Q: What is the target, and where is its site?

A: It is a DUF3077 domain-containing protein from the Pseudomonas aeruginosa group, possibly just one domain of it. The site is a long, mostly helical surface mixing hydrophobic and polar side chains. The structures and every change in binding discussed here come from computation, not measurement.

Q: The target sequence is: MNMLCISLCNPDLITDPQELREALERANQQIIQLGSQLDSLTRGTHGLTTELAVMCEAHLAGDAGLVAQKVFEFANHYRQHCRPGVKH

The starting design, a 68-residue minibinder, is: MKEIIEAAKADFEEDQEFVRSLKEELAEVLSEVELEDVDAEELLEYIVSLYEEAGEKGEEIFERLESA

In silico complex, binder last:
């Protein structure tokens, strides 16, 4: 008698088409979610680099007003995320 | 799929190299503006930490996509 054959040829693990479909749908959702997270992360990082480049270009152009604007924006972002002290 | 992942990794590495290569210039520019509660060095370290955090999250995403 072939117990190994019965175990290897046990289609009960895939006899429910509904369960297989649900597993595929979950895998697809994970791939979509990971792609969305990567896209969001990439866009956020590019935006930060762009803002830094704008600030540096303003500095080279002698546009002190724009430099101050960008520095204040970065400082505000820092205060919101780190809260290094009591804000009054 | 591997080519898309490798391109994204290269983009993240380029961004981190950008910050590292300009760190001294950024410190100089940030120092031109007087802030009452945040100094330029502290703000620079925050900006650098944003890139480091993005790199770590990116590596996690890459590992999950490569193993899927």
């Amino acid at each position: 008698m072939n117990m190994l054959c019965i175990s290897l040829c046990n289609p009960d693990l895939i006899t429910d088409p509904q369960e297989l479909r649900e597993a595929l749908e979950r895998a697809n959702q994970q791939i979509i979610q990971l792609g969305s997270q990567l896209d969001s992360l990439t866009r956020g990082t590019h935006g930060l680099t762009t803002e830094l480049a704008v600030m540096c270009e303003a500095h080279l152009a002698g546009d002190a007003g724009l430099v101050a604007q960008k520095v204040f924006e970065f400082a505000n972002h820092y205060r919101q995320h780190c809260r290094p002290g009591v804000k009054h | 799929m591997k080519e898309i992942i490798e391109a994204a990794k290269a983009d993240f590495e380029e961004d981190q190299e950008f910050v590292r290569s300009l760190k001294e210039e950024l410190a100089e520019v940030l120092s031109e503006v007087e802030l009452e509660d945040v100094d330029a060095e502290e703000l620079l370290e925050y900006i650098v930490s944003l890139y480091e955090e993005a790199g770590e999250k990116g590596e996690e995403i890459f590992e999950r996509l490569e193993s899927a």

Each step alters the parent, meaning the leading design at that point. What does L35F+Y46R do?

A: Predicted affinity falls sharply, and the complex cannot be modelled reliably. In the parent, binder L35 sits against target V71 and F72, while binder Y46 hydrogen-bonds to target H77 and lies against Y78, H81 and C82. Arginine may replace that ring poorly, but either swap could be responsible.

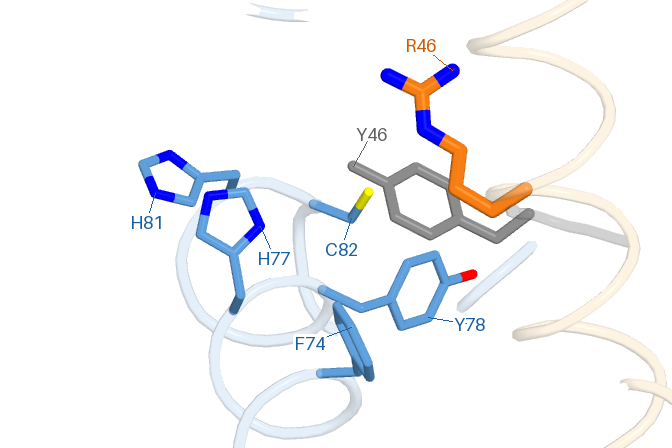
Binder Y46R near target H77, Y78, H81 and C82, with the old side chain gray, the new one orange and target residues blue. These views use one predicted model apiece and draw its polar contacts as dashes; the text counts only contacts that most of the models share.

Q: And V33L+I47F?

A: Predicted binding is much weaker, with no trustworthy placement. Binder V33, in the loop between the helices, normally meets target V67, A68 and V71; I47, in the second helix, meets target L52 and F74. Both swaps add bulk, so crowding is plausible.

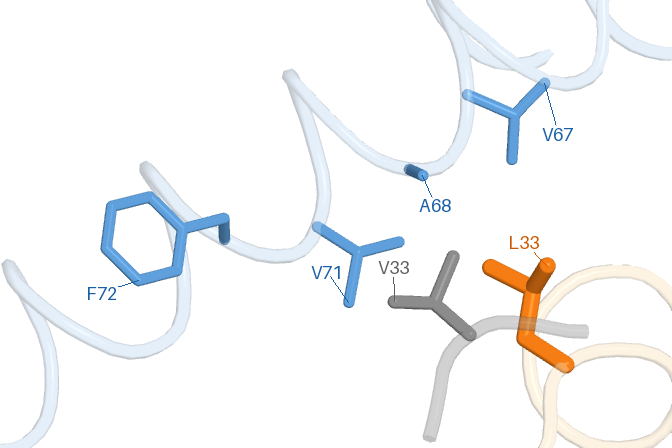
Binder V33L beside target V67, A68, V71 and F72.

Q: What about L26R+L30E, in the first helix?

A: Predicted affinity drops steeply, and the binding geometry becomes uncertain. Binder L26 grazes target L52, M55 and C56, and L30 rests on target M55 and V71. Burying charges against this greasy patch is probably costly.

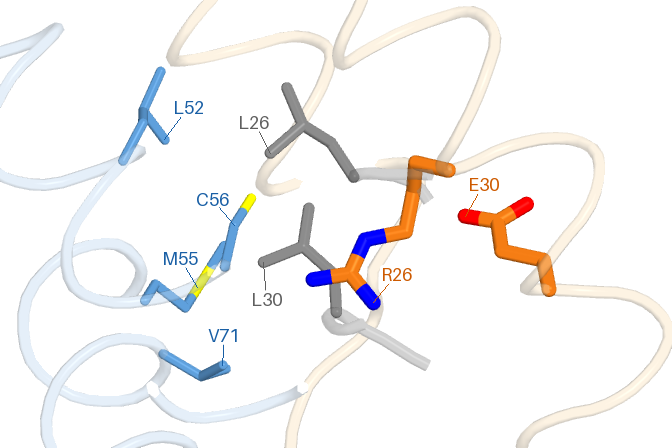
Binder L26R+L30E, overlaid on the parent's pose, near target L52, M55, C56 and V71.

Q: How does K57L fare?

A: Predicted binding is essentially unchanged, so the parent stays. Leucine turns a glancing contact with target L41 into a fuller one, and binder L65 and A68 reach target I31. The added hydrophobic contact brings no evident benefit.

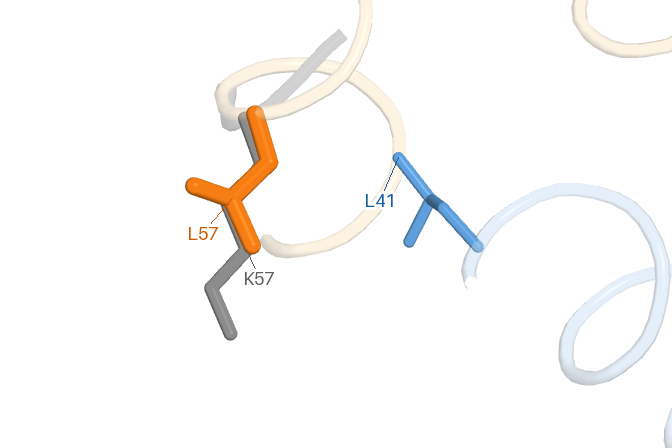
Binder K57L beside target L41.

Q: And Y51A, in the second helix?

A: Predicted affinity holds about level, and the swap is not kept. The tyrosine contacts target T45, L48 and L52 and hydrogen-bonds to T49, whereas alanine only brushes L48. Despite those interactions, the ring apparently contributes little overall.

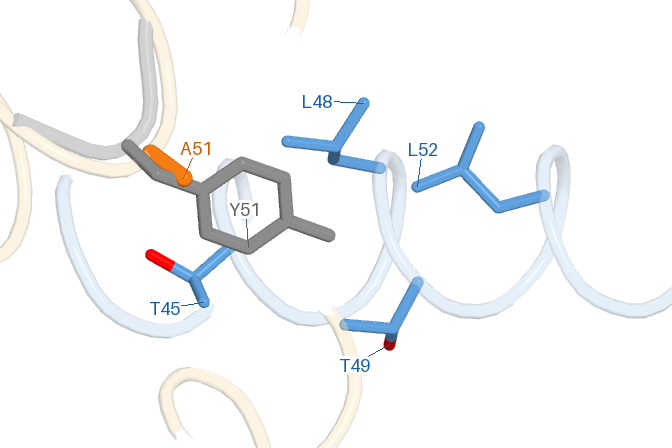
Binder Y51A near target T45, L48, T49 and L52.

Q: What happens with D15E+E34P?

A: Predicted affinity rises, and this becomes the parent. Binder D15 simply rests against target T45; the longer glutamate hydrogen-bonds to T45 and the H46 backbone, and also touches T49. Extra reach may suit this polar patch. Position 34 makes no lasting target contact either way, but proline could stiffen the loop, so the credit cannot be assigned.

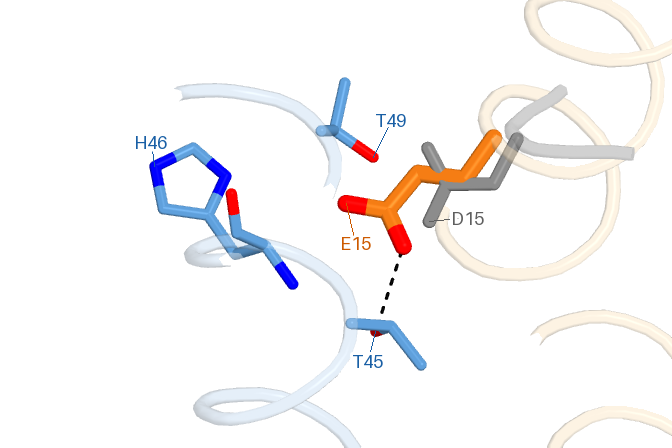
Binder D15E near target T45, H46 and T49.

Q: What comes of V33I+A54V?

A: Predicted binding is weaker. Binder I33 keeps valine's partners, target V67, A68 and V71. Binder V54 adds target T45 to alanine's contact with L41, while binder E15 loses its hydrogen bond to T45. The larger side chains may nudge the helices out of position.

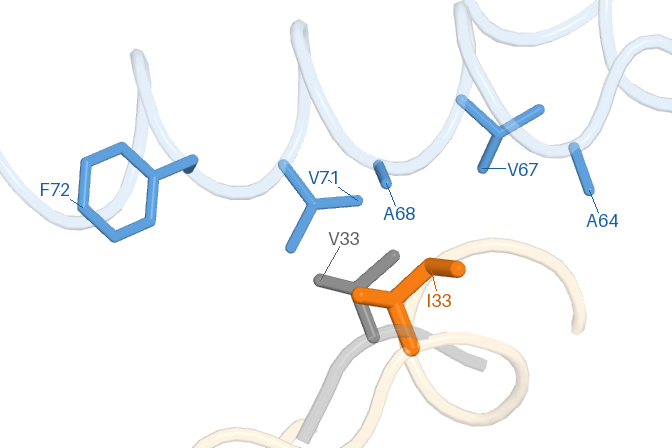
Binder V33I beside target V67, A68, V71 and F72.

Q: And D37G+Y51I?

A: Predicted affinity falls. Glycine removes the binder loop's salt bridge to target R79. Isoleucine retains target L48 but gives up L52 and the tyrosine's hydrogen bonds to T49. Since alanine is tolerated at 51, the loop swap is the likelier cause.

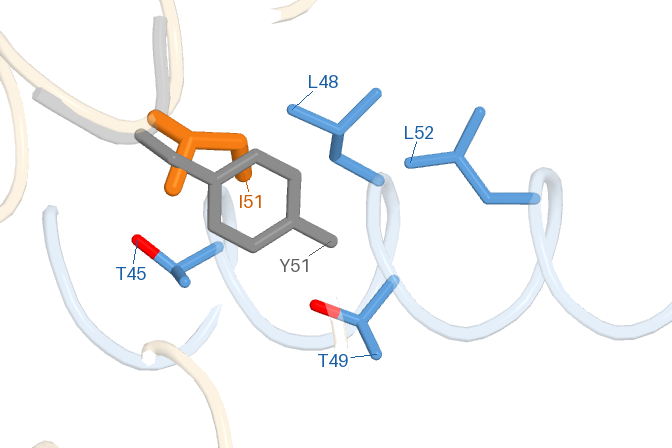
Binder Y51I near target T45, L48, T49 and L52.

Q: How about A54F+L65M?

A: This pair lowers predicted affinity. Binder F54 spreads from target L41 onto G44, T45 and L48, and M65 touches target L38 as well as L34. Binder E15's hydrogen bond to T45 gives way to one with the H46 side chain. Position 54 may prefer something small, though neither enlargement there comes alone.

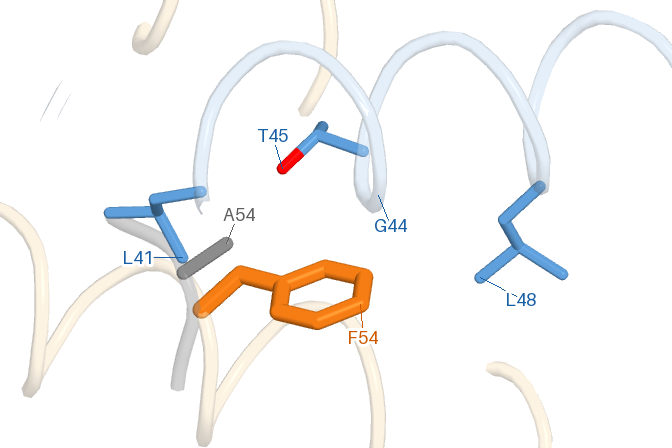
Binder A54F against target L41, G44, T45 and L48.

Q: What does Y51D+E53Y do?

A: Predicted binding weakens. Aspartate loses the tyrosine's contacts with target T49 and L52 and only skims L48, while binder position 53 loses target H88. A charge beside those leucines may cost more than a neutral alanine does, although E53Y could also contribute.

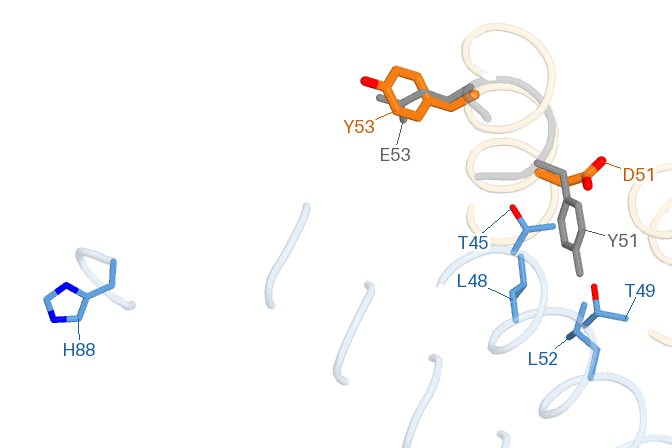
Binder Y51D+E53Y near target T45, L48, T49, L52 and H88.

Q: And V29F+V38W?

A: There is a large fall in predicted affinity, and no dependable complex emerges. In the parent, binder V29 fits against target M55 and H59, and loop residue V38 against target Y78. One or both spaces may be too tight for an aromatic ring.

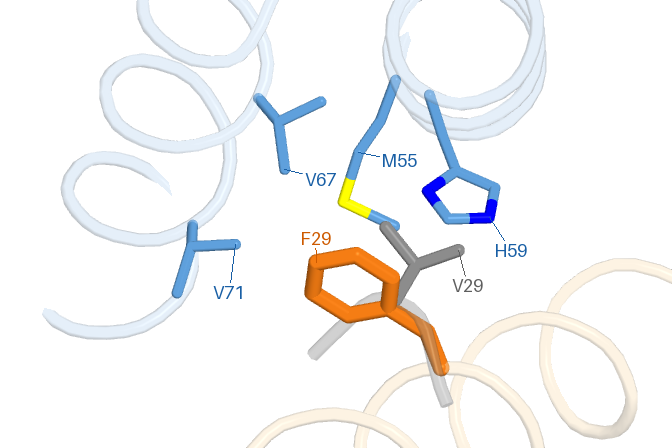
Binder V29F, overlaid on the parent's pose, near target M55, H59, V67 and V71.

Q: What is the effect of L50Q?

A: Predicted affinity hardly moves, and the parent is retained. Glutamine touches target L48 just as leucine does, suggesting that this second-helix position can accept a neutral polar side chain.

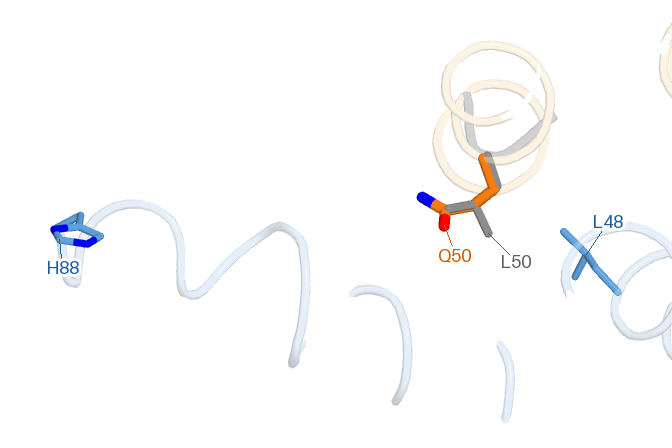
Binder L50Q near target L48 and H88.

Q: And L35Y+L50M?

A: Weaker binding is predicted. Binder M50 still meets target L48, but Y35 keeps target F72 while trading V71 for A75. Given the tolerance at 50, the tyrosine is the stronger suspect, perhaps fitting this hydrophobic spot less well than leucine.

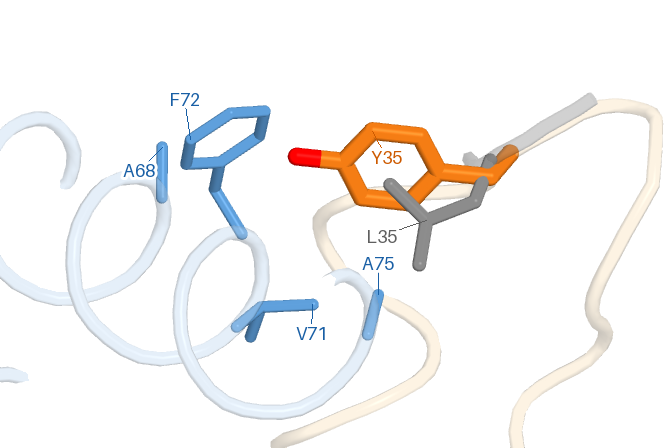
Binder L35Y near target A68, V71, F72 and A75.

Q: What follows from D37N+I61H?

A: Predicted affinity plunges, leaving the binder's placement in doubt. Asparagine lacks the charge that pairs binder D37 with target R79. Histidine puts a polar ring where binder I61 nestles against target L34, Q37 and L38. Either could be damaging.

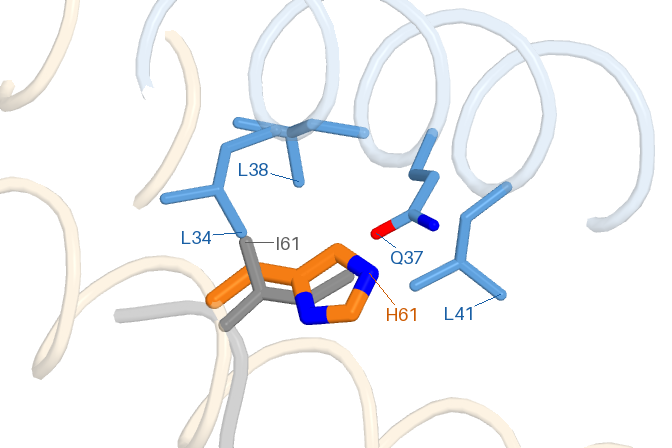
Binder I61H near target L34, Q37, L38 and L41.

Q: How does E3R+V19A fare?

A: Predicted binding is stronger, and both swaps carry forward. Neither first-helix position holds a persistent target contact before or after. Elsewhere, binder E25 gains target C56 and A68 gains target I31, while E15 leaves T45 and settles against H46. The helix may sit differently, but the contacts do not clearly explain the gain.

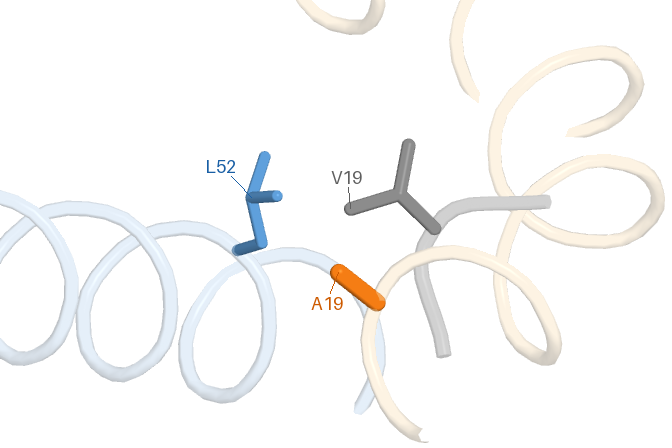
Binder V19A near target L52.

Q: And E36R+D37S, in the loop?

A: Predicted affinity declines. Binder D37 has a salt bridge to target R79, a backbone hydrogen bond to R83 and contact with H88; serine merely grazes R79. Position 36 loses its faint touch on H88, and binder E42 its salt bridge to R83. A less acidic loop probably suits these arginines poorly.

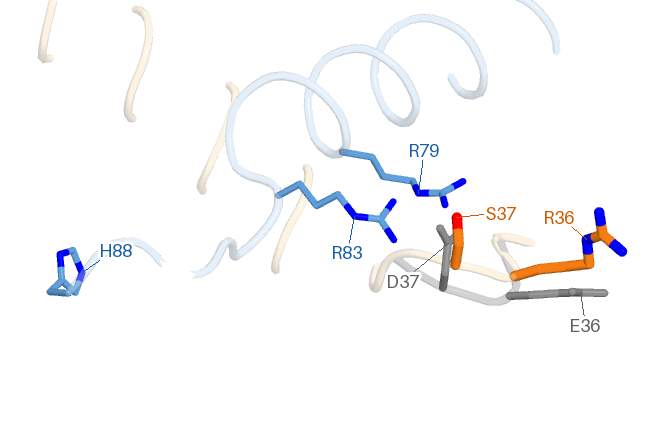
Binder E36R+D37S near target R79, R83 and H88.

Q: What about Y51I by itself?

A: Predicted affinity rises, making this the new parent. Isoleucine keeps target L52 and drops L48 and the hydrogen bonds to T49. Meanwhile binder F12 gains target T45, F18 gains A53, and E15 hydrogen-bonds to the H46 side chain instead of its backbone. A compact hydrophobe may let the first helix settle while preserving the L52 contact that alanine lacks. This also points to D37G in the earlier pairing, although that parent differs.

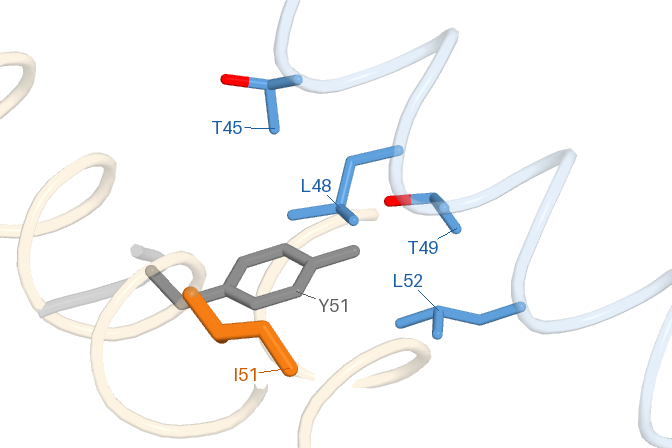
Binder Y51I beside target T45, L48, T49 and L52.

Q: And R64P?

A: Predicted binding is far weaker. Binder R64 lies against target L34, whereas proline contacts target I6 instead. Proline lacks the backbone hydrogen that a helix needs, so it probably distorts the end of the second helix.

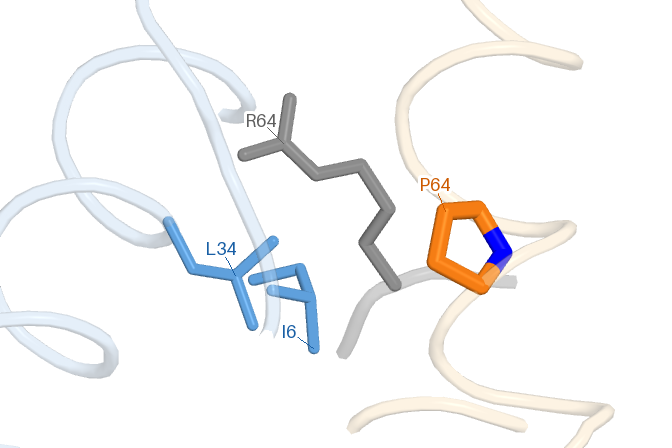
Binder R64P near target I6 and L34.

Q: What does F12S+I61L do?

A: Predicted affinity falls heavily, and no reliable arrangement is found. Serine removes the ring that covers target L41 and T45, and leucine reshapes the side chain meeting target Q37 and L38. Losing the ring seems more drastic, but the swaps are not separated.

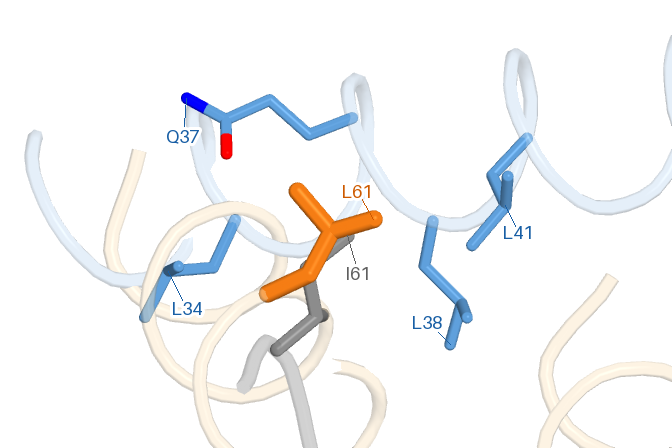
Binder I61L, overlaid on the parent's pose, near target L34, Q37, L38 and L41.

Q: Which design comes out best overall?

A: The one carrying E3R+D15E+V19A+E34P+Y51I, with a confidently modelled interface and much stronger predicted binding than the start. Its sequence is: MKRIIEAAKADFEEEQEFARSLKEELAEVLSEVPLEDVDAEELLEYIVSLIEEAGEKGEEIFERLESA

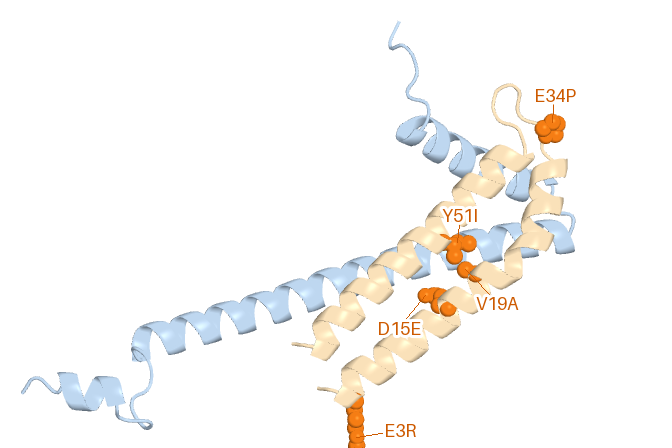
The final complex, with the target pale blue, the binder pale orange and side chains that differ from the start as orange spheres.

Q: What does this target want from a binder?

A: The predictions favor a continuous hydrophobic face with well-matched side chains. Binder F12 and I61 cover the target stretch from Q37 to T45. Binder L26, V29, L30, V33, L35 and I47 supply aliphatic contacts around target L52, M55, V71, F72 and F74. At 51, isoleucine is preferred to tyrosine, while 50 and 57 look tolerant.

The favored polar partners are binder E15 for target H46, E32 for H59, Y46 for H77, and acidic D37 and E42 for R79 and R83. Keeping binder R3, A19 and P34 also seems sensible, though they make no direct contact.

The predictions argue against charges in the hydrophobic face, extra bulk at 29, 33, 35, 38, 47 or 54, losing the acid at 37, and proline at 64. Most of these warnings rest on paired swaps, so they are less certain for any single position.